A phenylalanine in a loop is the lone aromatic residue of a largely polar site on the target, a bacterial CRM domain-containing protein. The site also takes in a neighboring loop and a helix bearing alanine, leucine and glutamates. The binder is a helical miniprotein of 69 residues.

Target sequence: MKQLKGSERTYLRGLAHHLKPVVIVGEQGITDKLIQATNEALDLHELIKVKFNSFKEQKKALAQEIEERTQSEMVGMIGHIAMFYRQQPDPKKRSIQLPKRSQEEAA

Starting binder: SYADAAEALARFYVRGRRAARQGNIRGLQRQMRKMRRMMRRNPDLSRKTRREARALYRQLQQALRELQQ

The two are predicted to dock like this:
């Protein structure tokens, strides 16, 4: 997946402002069940919040694990809530439209 | 510091998980050793942080057992 540009990250953080967390990291940490729940939420919403009820001092590193296992990108973290984005591959199922930008040359 | 040690333990965990996904047994074992050393060298870690670090470490132990089967 192409890495998000700074303007896109800012746009997504703005969209996420009023969202409620739909995934909670508890005392068992990053489990397969948590990853599955996160993947399902990303498939449905593309942009989600994950709240750390445990591992608050380790949240930055664990957010990286979530990114790698879900193939998503963290677009921000406020307090103990991290925001993740993954574009739905089916254009017909997308709910978020990123701001259009100048197209780079084709490789 | 205490916060630095907790974050370091989590970074070793992430590197260990990555090594496990790559089938890299030596890399996984190296990160596990780093986690044990960090906990030993920081006896003042809170009870909660130690419990959380041990939970992460147990996931690496399970991953190692699966790779060695």
């Amino acid at each position: 997946m192409k890495q998000l540009k700074g303007s896109e990250r800012t746009y997504l953080r703005g969209l996420a402002h009023h969202l409620k967390p739909v995934v909670i990291v508890g005392e068992q940490g990053i489990t397969d069940k948590l990853i599955q729940a996160t993947n399902e939420a990303l498939d449905l919403h593309e942009l989600i919040k994950v709240k750390f009820n445990s591992f608050k001092e380790q949240k930055k590193a664990l957010a990286q694990e979530i990114e790698e296992r879900t193939q998503s990108e963290m677009v921000g973290m406020i307090g103990h809530i991290a925001m993740f984005y993954r574009q739905q591959p089916d254009p017909k199922k997308r709910s978020i439209q990123l701001p259009k930008r100048s197209q780079e040359e084709a490789a | 510091s205490y916060a630095d040690a907790a974050e370091a333990l989590a970074r070793f965990y992430v590197r260990g998980r990555r090594a496990a996904r790559q089938g890299n047994i030596r890399g996984l074992q190296r990160q596990m050793r780093k986690m044990r050393r960090m906990m030993r060298r920081n006896p003042d870690l809170s009870r909660k942080t130690r419990r959380e670090a041990r939970a992460l470490y147990r996931q690496l132990q399970q991953a190692l057992r699966e790779l060695q089967q």

Every structure and every effect on binding described here comes from computation, with nothing measured at the bench.

At the start, binder helix 1 lays Ala6 and Ala10 against target Gln58, Tyr13 against Leu62, and Val14 against Ala61 and Gln64. Its Arg17, Arg18 and Arg21 form salt bridges with the acidic patch of target Glu65 and Glu68. From binder helix 3, Glu52 and Leu56 meet that phenylalanine, target Phe55, while Thr49 and Gln59 hydrogen-bond to the target's loops. Each design is one mutation of the binder away from the parent sequence, meaning the best so far, and is compared with it.

What happens when p.Val14Leu lengthens a hydrophobic side chain on helix 1?

Prediction: The design ranks worse. Val14 rests against target Ala61 and Gln64, whereas the leucine version cannot be placed on the target with confidence. Leucine reaches farther and branches one carbon later, so it may fit poorly where the helices approach closely.

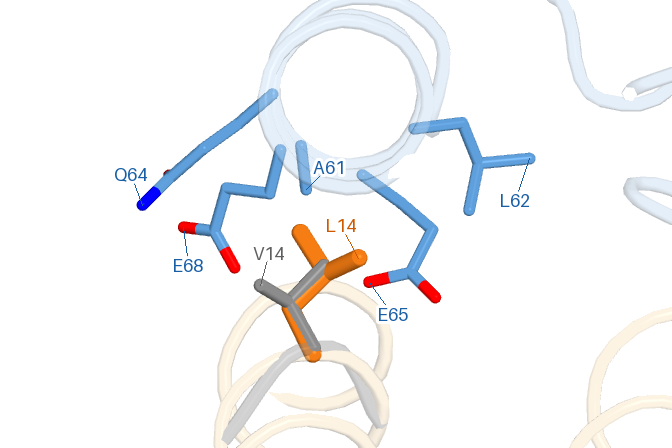
The p.Val14Leu variant laid onto the parent's pose near target Ala61 and Gln64, with the old side chain gray, the new one orange and target residues blue. Here and below, any dashes link polar atoms that lie close in one sampled model; the text follows the consensus of the predictions, so the two can differ.

How does the binder fare when p.Tyr13Phe removes the hydroxyl from a ring on helix 1?

Prediction: The predicted effect is negative. Tyr13 packs against target Leu62, and with phenylalanine no reliable binding pose emerges. The hydroxyl seems to matter, although the contacts do not show why, since either ring could cover a leucine.

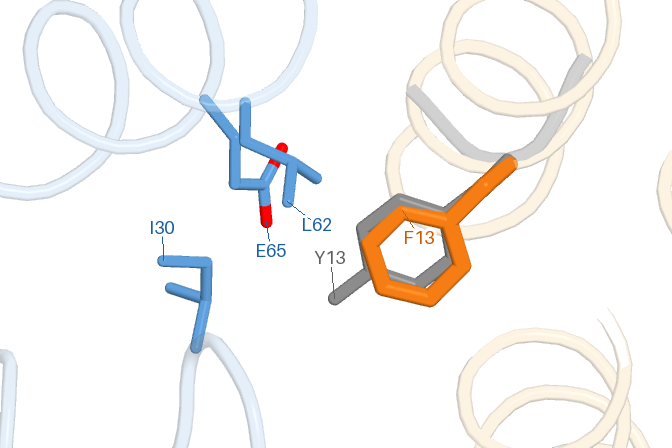
Close-up of p.Tyr13Phe with target Ile30, Leu62 and Glu65.

On helix 3, what follows from exchanging an aliphatic side chain for an aromatic one, p.Leu56Tyr?

Prediction: This design comes out behind. Leu56 touches target Phe55 and Leu62, the hydrophobic part of the site, and the tyrosine variant has no dependable placement. A long, rigid ring with a polar tip is probably harder to accommodate there.

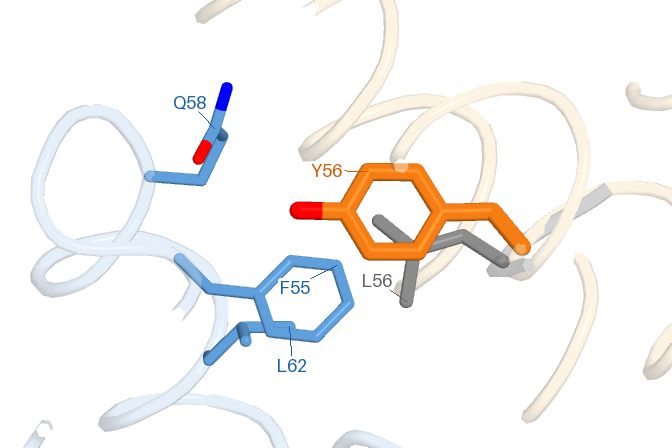
The p.Leu56Tyr mutation beside target Phe55, Gln58 and Leu62.

What does a small polar amide do in place of the helix 1 ring, as in p.Tyr13Asn?

Prediction: It makes a poorer predicted binder. Where tyrosine leans on target Leu62, asparagine leaves the arrangement of the complex uncertain. It can hydrogen-bond, but it likely lacks the reach and nonpolar surface to cover the leucine.

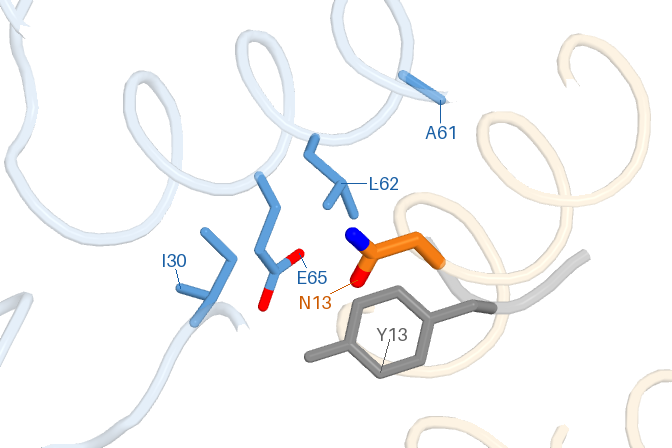
The p.Tyr13Asn variant superimposed on the parent's pose, with target Ile30, Leu62 and Glu65.

Suppose p.Glu52Asp shortens an acidic side chain on helix 3. How does the design rank?

Prediction: It ranks worse. Glu52 lies against target Phe55 and hydrogen-bonds to its backbone, while the aspartate version finds no convincing pose. With one methylene fewer, it plausibly offers the ring less surface while keeping a negative charge near an acidic target site.

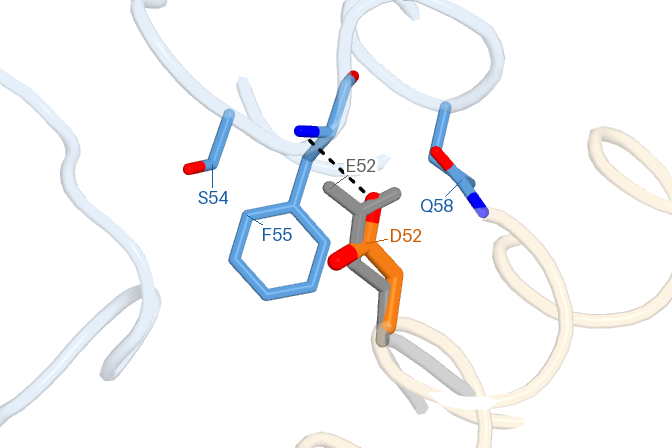
Target Ser54, Phe55 and Gln58 around p.Glu52Asp.

And if p.Glu52Gln keeps the length there but removes the charge?

Prediction: The mutation is computed to be strongly favorable. Gln52 still packs against target Phe55, but trades the backbone hydrogen bond for bonds to target Ser54 and Gln58. Elsewhere, binder Glu7 comes to rest on target Ala61, and binder Leu56 loses touch with target Leu62. An amide both donates and accepts hydrogen bonds and is easier to bury than a carboxylate, which may explain the gain. The parent sequence now carries Gln52.

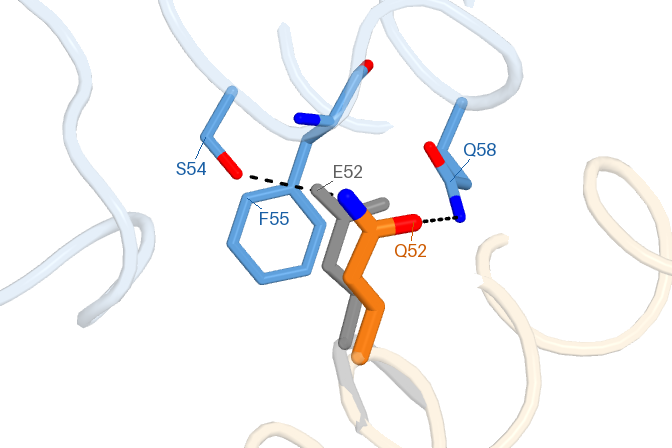
Close-up of p.Glu52Gln with target Ser54, Phe55 and Gln58.

What is the effect of p.Arg17Met, which puts a long neutral side chain in place of a positive one on helix 1?

Prediction: The design falls far behind the new parent sequence. Arg17 packs along target Glu65 and forms a salt bridge with it, though it also sits near the like-charged target Arg69. Methionine gives no trustworthy pose, suggesting that the salt bridge is worth more than relief from that repulsion.

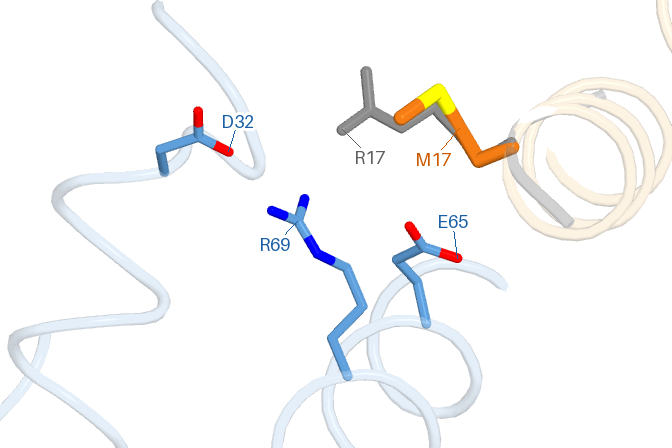
The p.Arg17Met mutation near target Asp32, Glu65 and Arg69.

How does a branched aliphatic side chain compare with the helix 1 tyrosine in p.Tyr13Ile?

Prediction: It ranks far worse. The parent's Tyr13 contacts target Leu62, but the isoleucine design has no well-defined position on the target. Taken with phenylalanine and asparagine, this suggests that neither hydrophobicity nor polarity alone replaces the whole tyrosine.

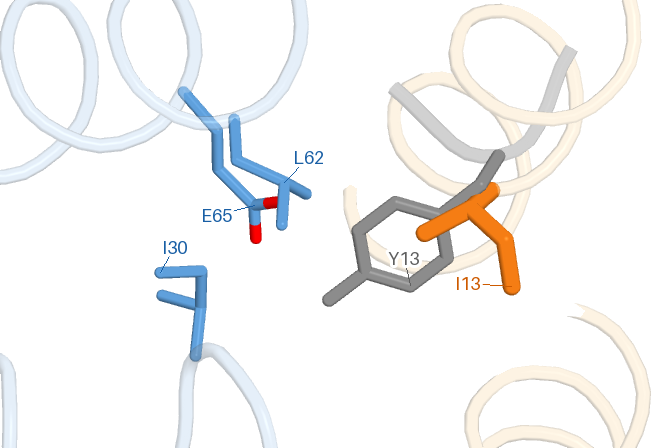
Target Ile30, Leu62 and Glu65 around p.Tyr13Ile.

What comes of adding another positive charge to helix 1 with p.Val14Arg?

Prediction: The predicted effect is strongly negative. In this parent sequence Val14 sits on target Ala61, and with arginine the complex is no longer modelled confidently. Target glutamates are nearby, but there is probably too little room for so long a side chain.

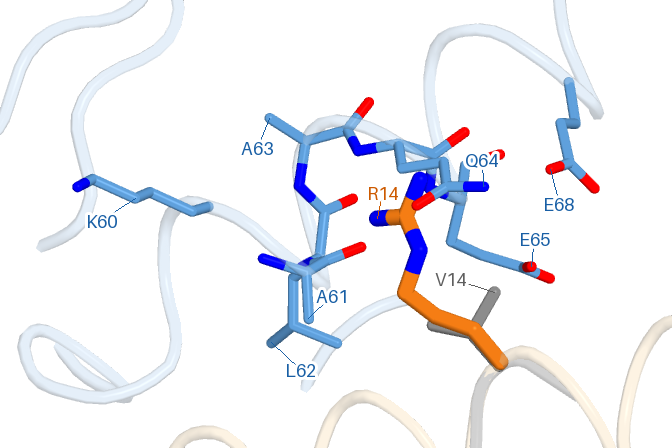
The p.Val14Arg variant laid onto the parent's pose, with target Ala61, Gln64, Glu65 and Glu68.

Near the start of helix 1, how does shortening an acid by p.Glu7Asp play out?

Prediction: The result is a much poorer predicted binder. Glu7 touches target Ala61 and hydrogen-bonds to its backbone, whereas the aspartate variant lacks a credible pose. The charge is unchanged, so shorter reach or aspartate's weaker preference for helices may be responsible.

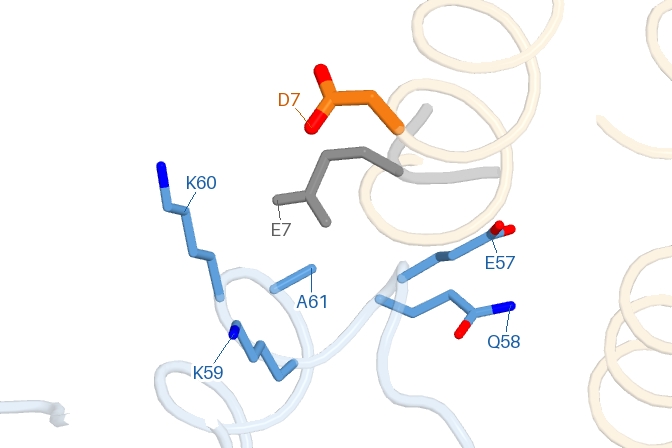
The p.Glu7Asp variant overlaid on the parent's pose beside target Glu57, Gln58 and Ala61.

What if p.Ala6Ser adds a hydroxyl to the small residue next door?

Prediction: The mutation is computed to be unfavorable. Ala6 nestles against target Glu57 and Gln58, and serine replaces that packing with a hydrogen bond to Gln58. A polar group must give up water to form such a bond, and here the exchange apparently does not repay the lost packing.

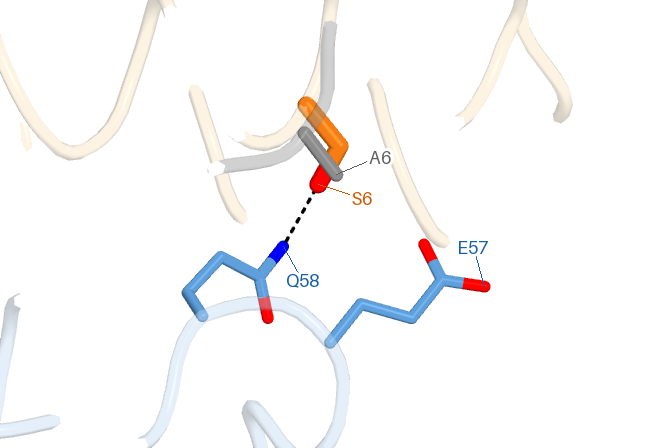
Close-up of p.Ala6Ser with target Glu57 and Gln58.

How does the design respond when p.Ala55Val enlarges a small side chain on helix 3?

Prediction: It comes out far ahead. Binder Ala55 makes no lasting contact with the target, but valine reaches target Gln28 and Phe55. Binder Gln59 also regains the hydrogen bond to the backbone of target Ile30 seen in the starting design. The added methyl groups likely fill space between the target's loops and may steady this part of the helix. Val55 joins Gln52 in the parent sequence.

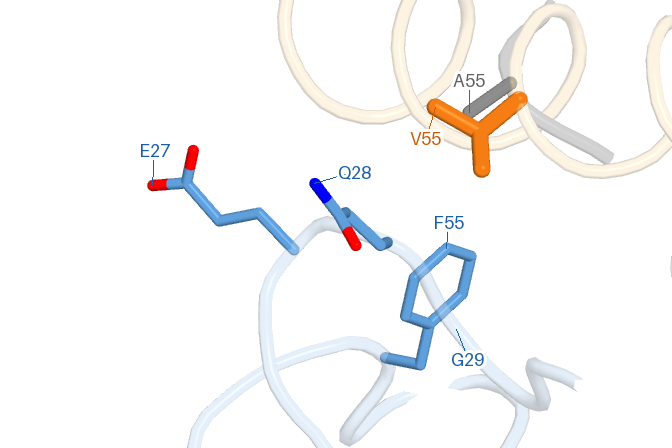
The p.Ala55Val mutation among target Glu27, Gln28, Gly29 and Phe55.

What does p.Val14Ile do, keeping valine's branching on helix 1 and adding a carbon?

Prediction: The design ranks far worse. Valine meets both target Ala61 and Gln64, while isoleucine keeps only Ala61. A larger residue that touches less suggests that the extra carbon disturbs a close fit.

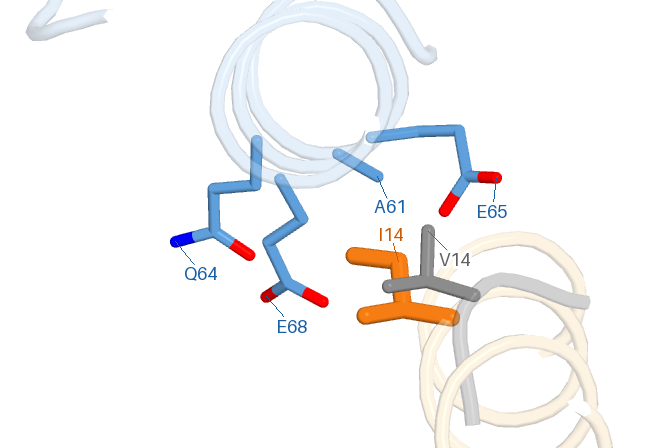
Target Ala61, Gln64, Glu65 and Glu68 around p.Val14Ile.

How does a large aromatic residue serve on helix 3 in p.Gln52Trp?

Prediction: It is computed to be highly unfavorable. Gln52 combines packing on target Phe55 with hydrogen bonds to Ser54 and Gln58, and the tryptophan design cannot be positioned reliably. The indole is probably too bulky and cannot reproduce the amide's bonding.

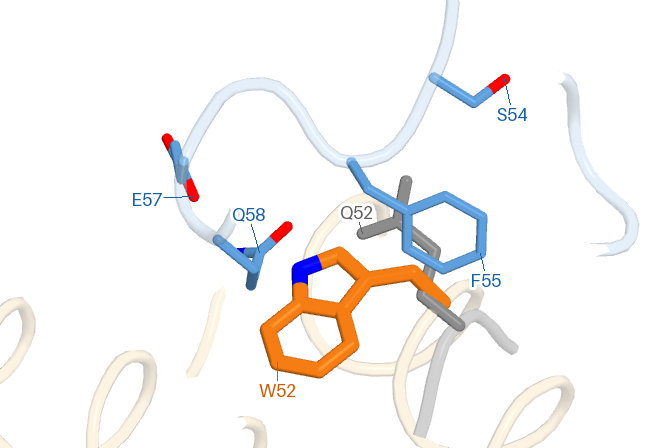
Close-up of p.Gln52Trp with target Ser54, Phe55, Glu57 and Gln58.

What happens when p.Leu56Gly removes a helix 3 side chain altogether?

Prediction: The design is a far poorer predicted binder. Leu56 lies against target Phe55, and glycine leaves the binding mode unresolved. Glycine offers the ring no side chain and tends to loosen helices, so either effect could contribute.

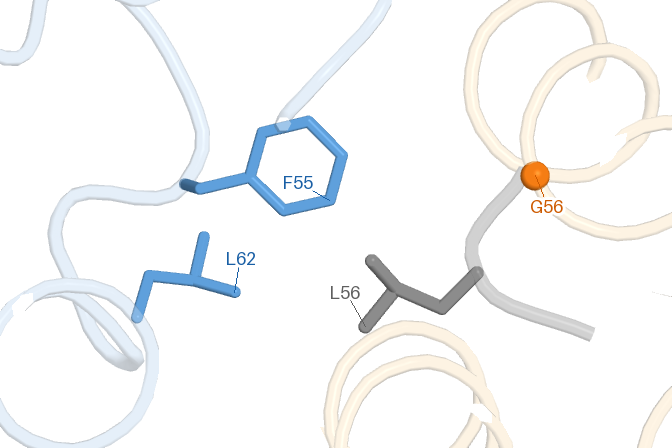
The p.Leu56Gly mutation beside target Phe55 and Leu62.

Where does p.Arg17Tyr rank, with a polar ring replacing a charge on helix 1?

Prediction: Far behind the parent sequence. Arginine supplies both packing and a salt bridge to target Glu65, and with tyrosine no secure pose is found. As with methionine, the likely cost is the missing positive charge.

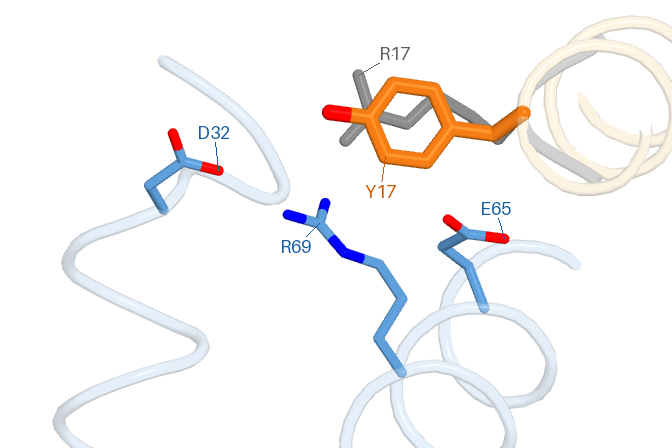
Target Asp32, Glu65 and Arg69 around p.Arg17Tyr.

What follows when p.Val55Ile adds a carbon on helix 3?

Prediction: The ranking is essentially unchanged. Isoleucine touches target Gln28 and Phe55 just as valine does, so the extra carbon seems to be tolerated without finding a new partner. The parent sequence keeps Val55.

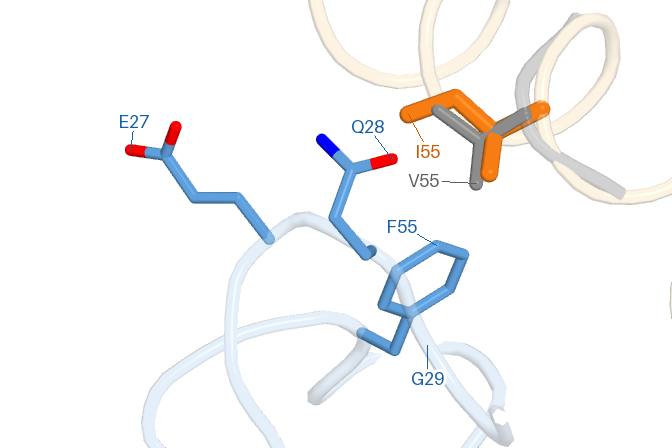
Close-up of p.Val55Ile with target Gln28 and Phe55.

How does helix 1 take the largest side chain of all, in p.Val14Trp?

Prediction: The predicted effect is large and negative. Valine contacts target Ala61 and Gln64. Tryptophan leaves Ala61, spreads over Gln64, Glu65 and Glu68, and hydrogen-bonds to Glu68. The broader contact evidently does not compensate, perhaps because the ring gives up the snug fit and crowds the glutamates used by the binder's arginines.

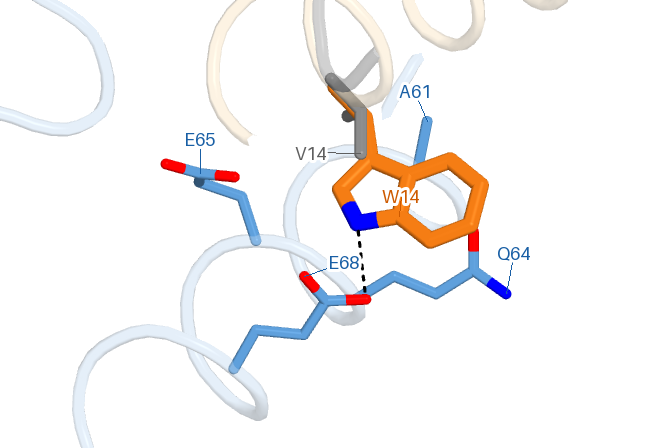
The p.Val14Trp mutation with target Ala61, Gln64, Glu65 and Glu68.

What is the result of p.Gln59Val, which swaps an amide on helix 3 for a short hydrophobic group?

Prediction: The design ranks much worse. Gln59 hydrogen-bonds to the backbone of target Gln28 and Ile30, whereas valine has no persistent contact. Binder Tyr13 gains packing on target Glu65, and binder Arg51 a salt bridge to target Glu27, but these apparently cannot replace the hold on the loop.

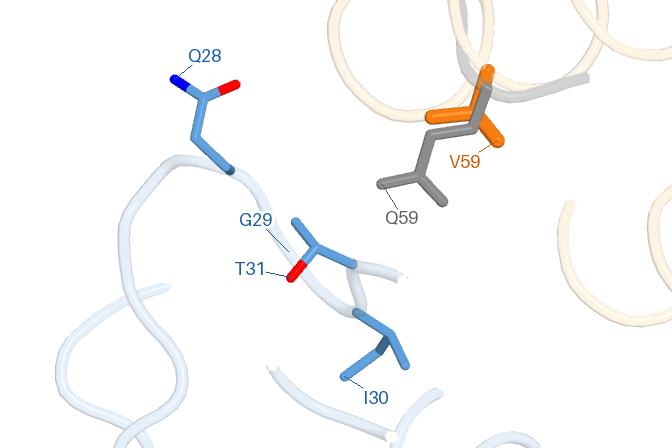
Target Gln28, Gly29, Ile30 and Thr31 around p.Gln59Val.

The best design overall carries p.Glu52Gln and p.Ala55Val. It ranks far better than the starting binder, and its interface is predicted with confidence.

Final binder: SYADAAEALARFYVRGRRAARQGNIRGLQRQMRKMRRMMRRNPDLSRKTRRQARVLYRQLQQALRELQQ

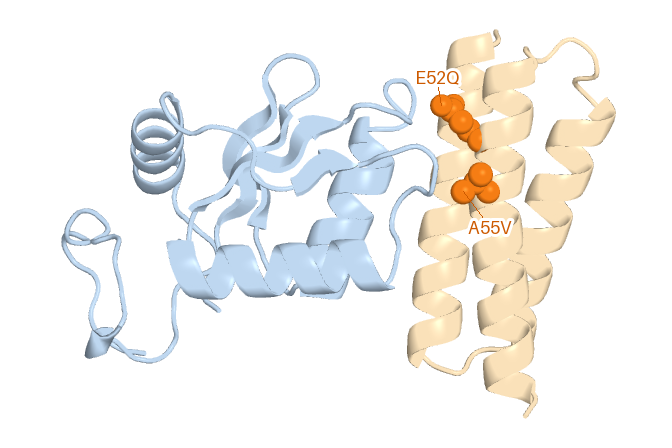
The whole final complex, with the target pale blue, the binder pale orange and the side chains from p.Glu52Gln and p.Ala55Val as orange spheres.

Against this target, the predictions favor a binder that surrounds Phe55 with medium-sized side chains and hydrogen-bonds to the adjoining loops. On binder helix 3, that means a neutral glutamine at 52 for target Ser54 and Gln58, valine or isoleucine at 55, leucine at 56, and a glutamine at 59 that reaches the backbone of target Gln28 and Ile30. An acid or tryptophan at 52, tyrosine or glycine at 56, and valine at 59 are all disfavored.

On binder helix 1, the predictions favor alanine over serine at 6, glutamate over aspartate at 7 (although Glu7 is not among the final contacts), a full tyrosine at 13 against target Leu62, and a compact valine at 14, where every larger residue tried falls behind. Binder position 17 is best left as arginine, paired with target Glu65. Binder Arg18 and Arg21 extend that pairing across the acidic patch, though no design tests them. Added bulk is predicted to help where a small residue falls short of the target, and is best avoided where the fit is already close.